Variants of an antibody Fv modelled against the toxin MazF

The starting design is an antibody Fv whose VH and VL domains both rest on a patch of strands and loops in the toxin MazF from Lactobacillaceae.

Target sequence: MVEKTLIIEQGKIYWIDAEPHAGREEGGHSPRSGNIRRPVLVISNNRYNVGGMALVFPITSIKKMSRYLLPLKLKKPLQIILTQILGYDMVARRAKPSGFSVTSEQLDYLKQIVVHSV

Starting design: VH: EVQLVESGGGLVKPGGSLRLSCAASGFTFSDYAMHWVRQTPEKRLEWVATIGLESSDTYFPDSVKGRFTISRDNAKNSLYLQMNSLRAEDTAVYYCARLYGGAFSGLSFILDVWGQGTTVTVSS VL: DIVMTQTPLSLSVTPGQPASISCKSSQRLIYDDEDNFLNWYLQKPGQSPQLLIYYASERASGVPDRFSGSGSGTDFTLKISRVEAEDVGVYYCMQGFYVPHTFGGGTKVEIK

A model of the two together, with the target as the first chain:
């Protein structure tokens, strides 16, 4: 079977393999966990993403209000974790598009967060 | 009353082009992601295109990617599907549909309002 | 792509009797052990599809309570407790989790 080419685009939300409570993303680790799927927002630009690596913000179902969480204004309360930018191998984590994106206003805000965090 | 009305269907030869329109009324169109879904003569339903709140936010299945484009005009409450390089397998009834809860239905693709459909026939 | 398999392909039901339709997905559709991204649509004769059930078990507005959805993960069921003449049509399940979003092949429900 011909394998589909994964295209990772800035501002789009993808489902990826991730472990619950795992702090295993540091140091280029790419665990293959086929049983937990988590949504992430791609913040890195399309040129950066060509190789399959992407910088992402994780999305959480935590219902607390915090200056470190950006609400997605969904019927279900989902939020972007502003303090956890992560580098993932999106191919190894079997990324699949959700069909949802953040707005350009939200993306600009998230880009500002990245700039002012480094 | 929430309504979606498709138009622009017809008979077209393989390789041809056709532009479908969907007129929306009874809701704030600019707050909703919009979609095209087609139904083949065999009665199978196939998702064809999605456009989010912003015109650059689009998604397509591989079967139509590169041949179809989706657009919206929020000032006219209108959704469009441009279909190029049409093939016999594109023959279907084309529905426009609205995403439940706007663009933010909890990341689940749910179609709460459908139009009546417009028929596209691709034949020699 | 997620394959959605419906059984049976068709169903003839005496009015007032129950009906049950199965939908199986090739991948899990559940997020956070809570939300199943599975929808049911009904297409009555001569009409466009209409939303019946979303999140596997939530009835859409105006849908009678004789319709119920259940299941989790990969196995889902739509039940009609007492079939009425107006329930005739084709029932489709649909996964709303991954692009491309995909429908089941449909189950035709008829009155005999």
């Amino acid at each position: 079977m011909v394998e589909k080419t994964l295209i990772i685009e800035q501002g789009k939300i993808y489902w990826i393999d991730a472990e619950p409570h795992a702090g295993r993303e540091e140091g280029g680790h790419s665990p293959r966990s086929g049983n937990i799927r988590r949504p992430v927002l791609v913040i890195s630009n399309n040129r950066y993403n060509v190789g399959g690596m992407a910088l992402v913000f994780p999305i959480t179902s935590i219902k607390k209000m915090s200056r470190y969480l950006l609400p997605l204004k969904l019927k279900k309360p989902l939020q972007i974790i502003l303090t956890q930018i992560l580098g993932y191998d999106m191919v190894a984590r079997r990324a699949k598009p959700s069909g949802f994106s953040v707005t350009s206003e939200q993306l600009d805000y998230l880009k500002q967060i990245v700039v002012h965090s480094v | 009353e929430v309504q979606l009305v498709e138009s622009g269907g017809g008979l077209v030869k393989p390789g041809g082009s056709l532009r479908l329109s969907c007129a929306a009324s009874g809701f704030t169109f600019s707050d909703y992601a919009m979609h095209w879904v087609r139904q083949t003569p065999e009665k199978r339903l196939e998702w064809v295109a999605t456009i989010g709140l912003e015109s650059s936010d689009t998604y397509f299945p591989d079967s139509v990617k590169g041949r179809f484009t989706i657009s919206r005009d929020n000032a006219k409450n209108s959704l469009y599907l441009q279909m190029n390089s049409l093939r016999a397998e594109d023959t279907a009834v084309y529905y426009c549909a609205r995403l439940y809860g706007g663009a933010f239905s909890g990341l689940s693709f749910i179609l709460d309002v459908w139009g009546q459909g417009t028929t596209v026939t691709v034949s020699s | 792509d997620i394959v959605m398999t419906q059984t049976p392909l068709s169903l003839s039901v005496t009015p007032g009797q129950p009906a049950s339709i199965s939908c199986k997905s090739s991948q899990r559709l559940i997020y956070d052990d809570e939300d199943n991204f599975l929808n049911w649509y009904l297409q009555k004769p001569g009409q466009s599809p209409q939303l019946l059930i979303y999140y596997a078990s939530e009835r859409a507005s105006g849908v009678p309570d004789r319709f119920s959805g259940s299941g989790s993960g990969t196995d889902f069921t739509l039940k009609i407790s007492r079939v009425e003449a107006e329930d005739v049509g084709v029932y489709y399940c649909m996964q709303g989790f991954y692009v491309p979003h995909t429908f089941g092949g449909g189950t035709k429900v008829e009155i005999k």

Residues are numbered sequentially along each chain, not by an antibody scheme; binder residues are marked VH or VL, and the rest belong to MazF. All structures and outcomes here are computed, so each verdict reflects a model's assessment of the interface and not an experiment.

At the center of the site, VH L107 in CDR-H3 lies against a hydrophobic surface formed by I13, W15, P39, L74, L78 and F100. VL Y31, VL F37, VL F97 and VL Y98 gather around the target's W15. To one side, CDR-H2 hydrogen-bonds to F100, S101 and S104. The basic target residues R37, K75, K76 and K96 also take part, with K76 forming a salt bridge to VL D35.

Trial 1 changes Y to S at position 98 of VL, in CDR-L3, and is predicted to be strongly deleterious. The tyrosine lies against W15, R37 and K96 and hydrogen-bonds to R37. With serine, the model cannot place the Fv reliably. Serine keeps a hydroxyl but is probably too short to reach the arginine or cover the same surface.

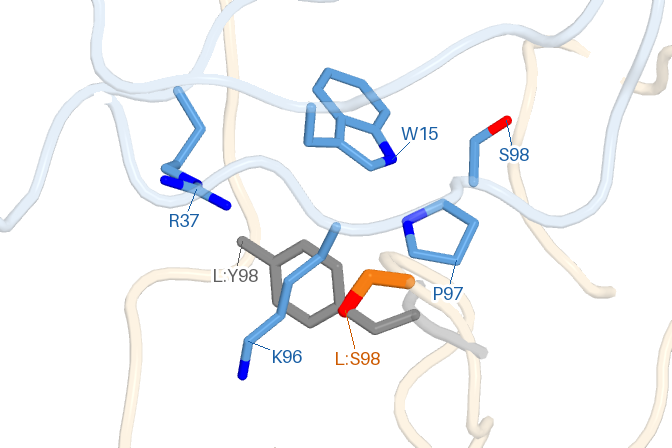
VL Y to S at position 98 near W15, R37 and K96, with the old side chain gray, the new one orange and target residues blue. These views use one predicted model apiece and draw its polar contacts as dashes; a bond that most other predictions lack is treated as absent in the text.

In trial 2, V to W at position 99 of VL brings a large predicted loss. This CDR-L3 valine rests on P97, and their backbones share a hydrogen bond. The variant has no dependable docked structure. Backbone pairing requires a close approach, which a bulky indole may prevent.

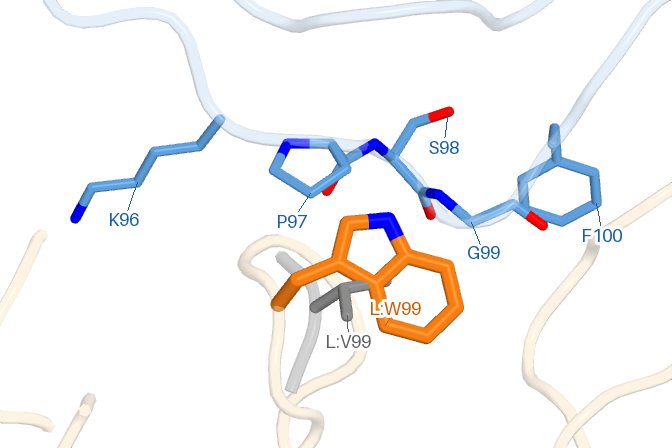
VL V to W at position 99, overlaid on the earlier design's pose beside target residues K96 to F100.

Trial 3, F to K at position 37 of VL, makes the Fv far less likely to bind, by the model. The phenylalanine, in CDR-L1, contacts W15, and its replacement leaves the binding mode uncertain. Lysine presumably gives up aromatic packing while bringing a positive charge to an already basic site.

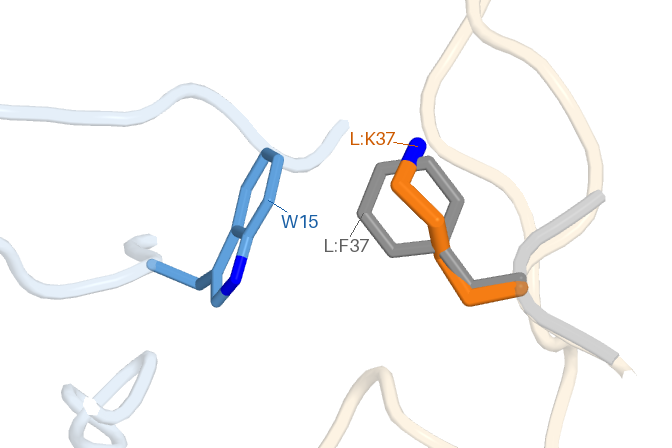
VL F to K at position 37, superimposed on the earlier design's pose with the target's W15.

Trial 4 mutates G to L at position 106 of VH, and the predicted loss is again large. The glycine, in CDR-H3, only grazes L74, K75, K76 and L78, and no convincing complex emerges with leucine. There may be no room for the side chain, or the loop may need glycine's backbone freedom to position neighboring VH L107.

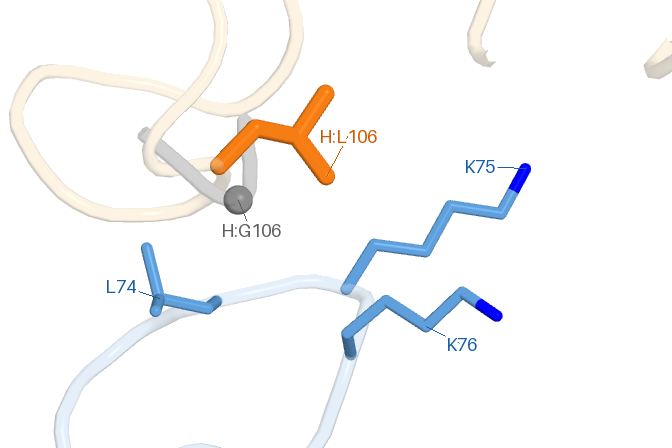
VH G to L at position 106, with target residues L74, K75 and K76.

Trial 5 changes Y to E at position 98 of VL and is predicted to be beneficial. Glutamate gives up the tyrosine's contact with W15, still lies against K96, and replaces the hydrogen bond to R37 with a salt bridge. Elsewhere, VH Y59 gains contact with P97 and VL F97 with R37, while VL Q27 loses its hydrogen bond to K96. Taken with the serine result, this suggests that the position needs a polar group that reaches R37, preferably a charged one. This variant becomes the best design so far.

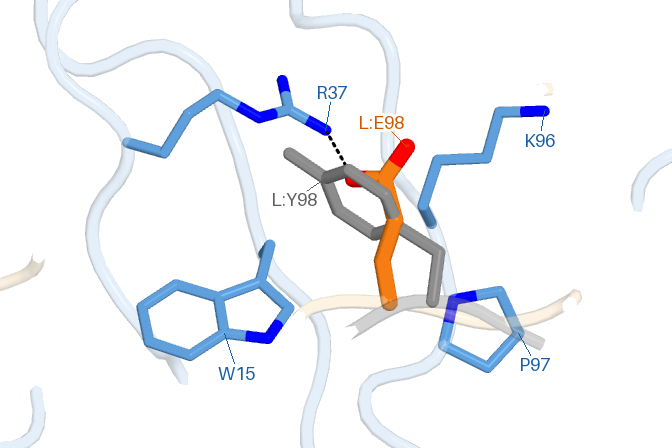
VL Y to E at position 98, with target residues W15, R37, K96 and P97.

In trial 6, F to E at position 104 of VH gives a further predicted gain. In the best design so far, this CDR-H3 phenylalanine touches L74 and makes a backbone hydrogen bond with K75. Glutamate keeps the bond and loses the packing, so the contacts alone do not explain the gain. An acid may simply suit the surroundings of K73 and K75 better. The mutation is carried forward alongside VL E98.

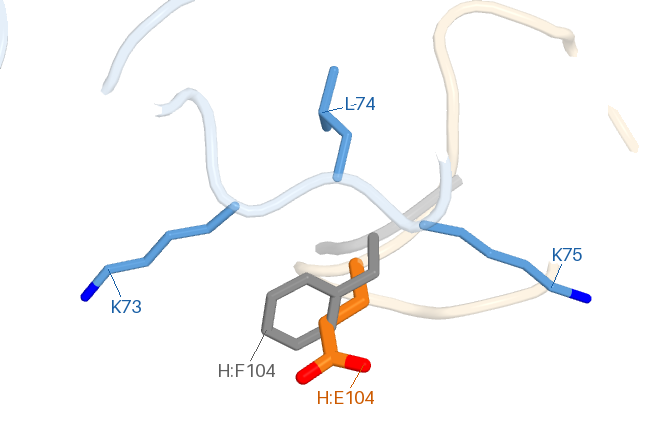
VH F to E at position 104, beside target residues K73, L74 and K75.

Trial 7, E to W at position 98 of VL, is predicted to be highly deleterious. It removes the glutamate that pairs with R37 and leans on K96, and the model finds no trustworthy arrangement of the partners. Since both small serine and large tryptophan fare badly, size is unlikely to be the whole explanation. Tyrosine and glutamate can each present an oxygen to R37, which tryptophan's side chain cannot.

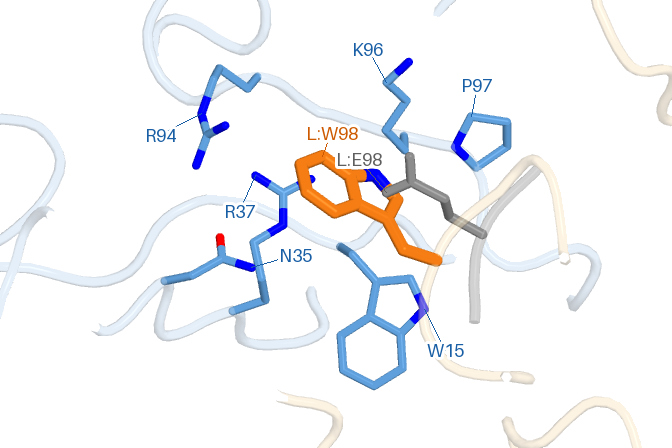
VL E to W at position 98, among target residues including W15, R37 and K96.

Trial 8 changes Y to E at position 55 of VL, with an effect predicted to be neutral. In CDR-L2, the tyrosine lies along K76, whereas glutamate forms a salt bridge with it. The ion pair may only repay the lost packing and the cost of shedding water. The tyrosine stays.

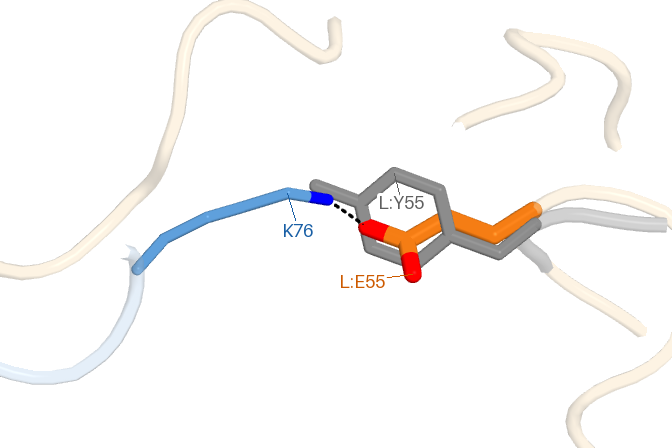
VL Y to E at position 55, next to the target's K76.

With V to Y at position 99 of VL, trial 9 produces a design much less likely to bind, by the model. The valine's packing and backbone bond with P97 give way to an uncertain placement of the Fv. Tyrosine thus behaves like tryptophan, supporting the inference that this spot cannot accommodate a large ring.

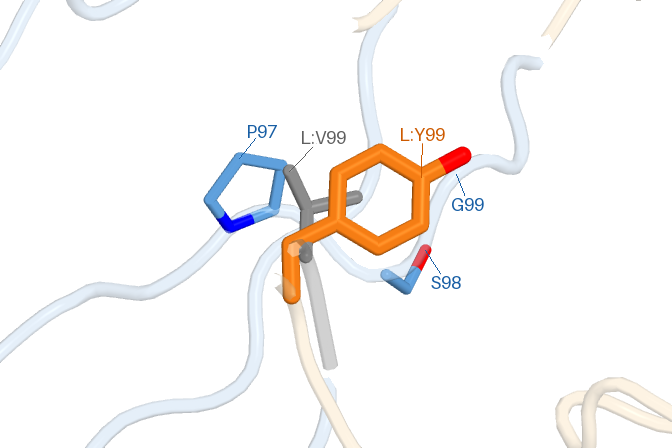
VL V to Y at position 99, with target residues P97, S98 and G99.

Trial 10 mutates Y to W at position 31 of VL and leaves predicted binding about the same. Either residue, projecting from CDR-L1, covers W15, P39 and L78. An aromatic face appears sufficient here, with no evident reward for a larger one, and tyrosine is retained.

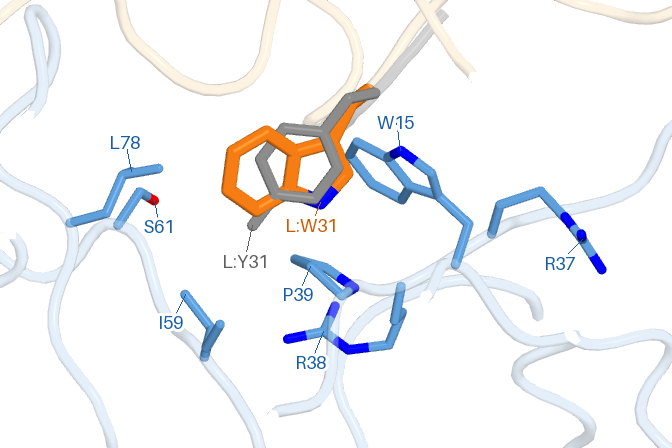
VL Y to W at position 31, among target residues including W15, P39 and L78.

In trial 11, F to T at position 109 of VH is predicted to be beneficial. The CDR-H3 phenylalanine has only marginal contact with F100, and threonine just brushes S98 and F100. Elsewhere, the framework residue VL D1 gains a salt bridge to K96. The local contacts offer little explanation, although a smaller residue might let the loop or the two domains settle differently. The threonine joins the best design so far.

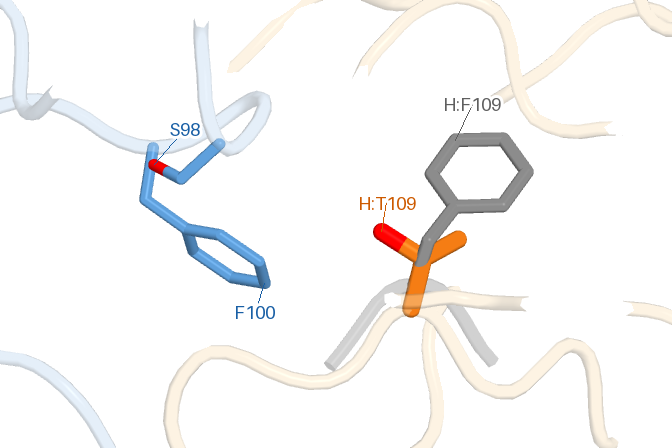
VH F to T at position 109, with target residues S98 and F100.

Trial 12, G to Y at position 101 of VH, yields neither a predicted gain nor a loss. Both residues sit in CDR-H3 at the limit of contact with K75, so the ring finds little to rest on. VL Y31 regains its contact with L78, which comes and goes between models. The mutation is not kept.

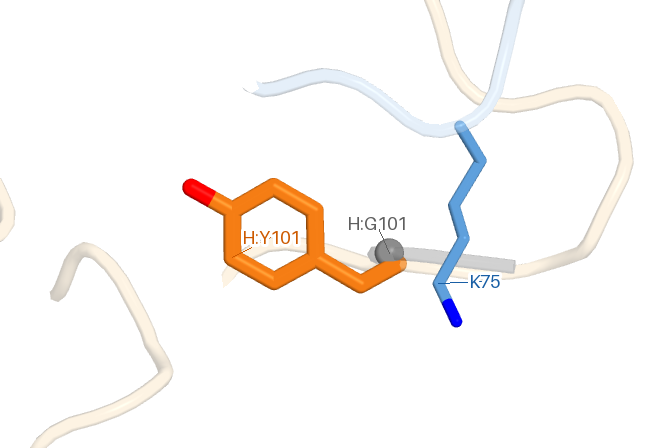
VH G to Y at position 101, near the target's K75.

Trial 13 changes S to Q at position 105 of VH and is also predicted to be neutral. The CDR-H3 serine skims K75 and K76, while glutamine settles against F100, and VL Y31 again meets L78. These added contacts bring no clear advantage, so serine remains.

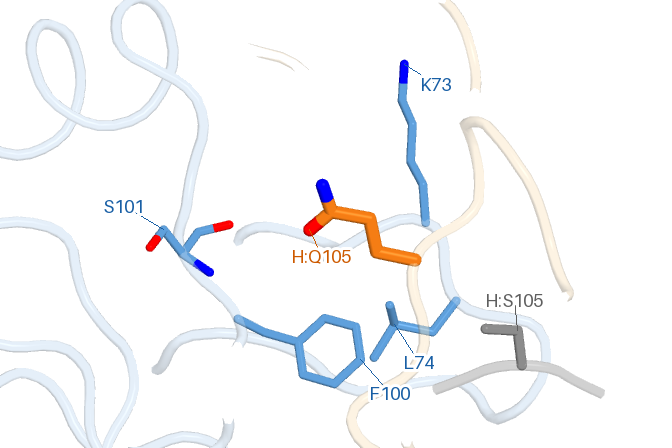
VH S to Q at position 105, with the old binder overlaid on the new pose near target residues K73, L74, F100 and S101.

In trial 14, G to E at position 101 of VH makes the Fv more likely to bind, by the model. Like glycine, glutamate scarcely reaches K75, and it forms no salt bridge. VL Y31 contacts L78, but that also occurs in the neutral tyrosine variant and is unlikely to account for the gain. Longer-range attraction to the nearby lysines is a plausible cause, since tyrosine adds size without charge. The glutamate is kept.

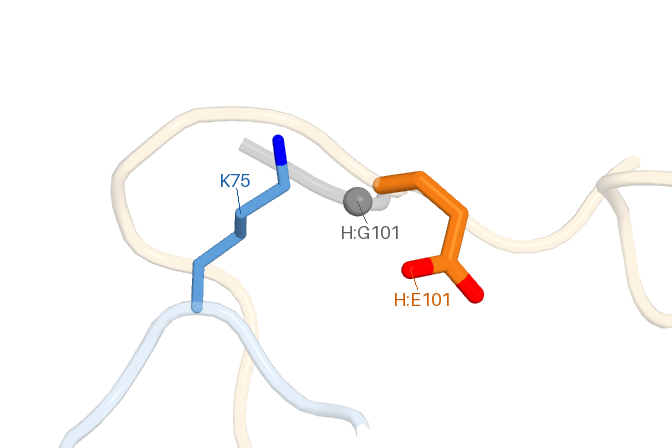
VH G to E at position 101, near the target's K75.

The best design overall combines Y to E at position 98 of VL with three VH mutations: G to E at position 101, F to E at position 104 and F to T at position 109. Its interface is modelled with confidence, and the predicted gain over the starting design is large.

Final design: VH: EVQLVESGGGLVKPGGSLRLSCAASGFTFSDYAMHWVRQTPEKRLEWVATIGLESSDTYFPDSVKGRFTISRDNAKNSLYLQMNSLRAEDTAVYYCARLYEGAESGLSTILDVWGQGTTVTVSS VL: DIVMTQTPLSLSVTPGQPASISCKSSQRLIYDDEDNFLNWYLQKPGQSPQLLIYYASERASGVPDRFSGSGSGTDFTLKISRVEAEDVGVYYCMQGFEVPHTFGGGTKVEIK

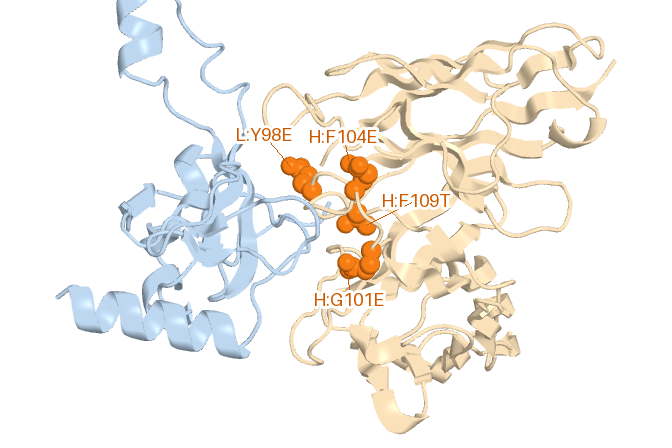
The whole final complex, with MazF pale blue, the Fv pale orange and side chains that differ from the start as orange spheres.

Against this face of MazF, the predictions favor a hydrophobic center with acidic residues around it. The target's W15 is covered by aromatic side chains at VL positions 31, 37 and 97, with either tyrosine or tryptophan serving at 31. VH L107 fills the adjoining hydrophobic surface, and VH E54, VH D57 and VH Y59 supply hydrogen bonds, although these residues and VL F97 are judged from their contacts alone. Glutamate is favored at VL position 98, where it pairs with R37, and at VH positions 101 and 104 near K75. Threonine is preferred to phenylalanine at VH position 109.

The predictions also favor keeping a compact valine at VL position 99 and glycine at VH position 106. They argue against large rings at the former, leucine at the latter, lysine at VL position 37, and residues at VL position 98 that cannot offer R37 a polar partner. Acidic residues are not rewarded everywhere: at VL position 55, trading existing packing for a salt bridge leaves predicted binding about where it was.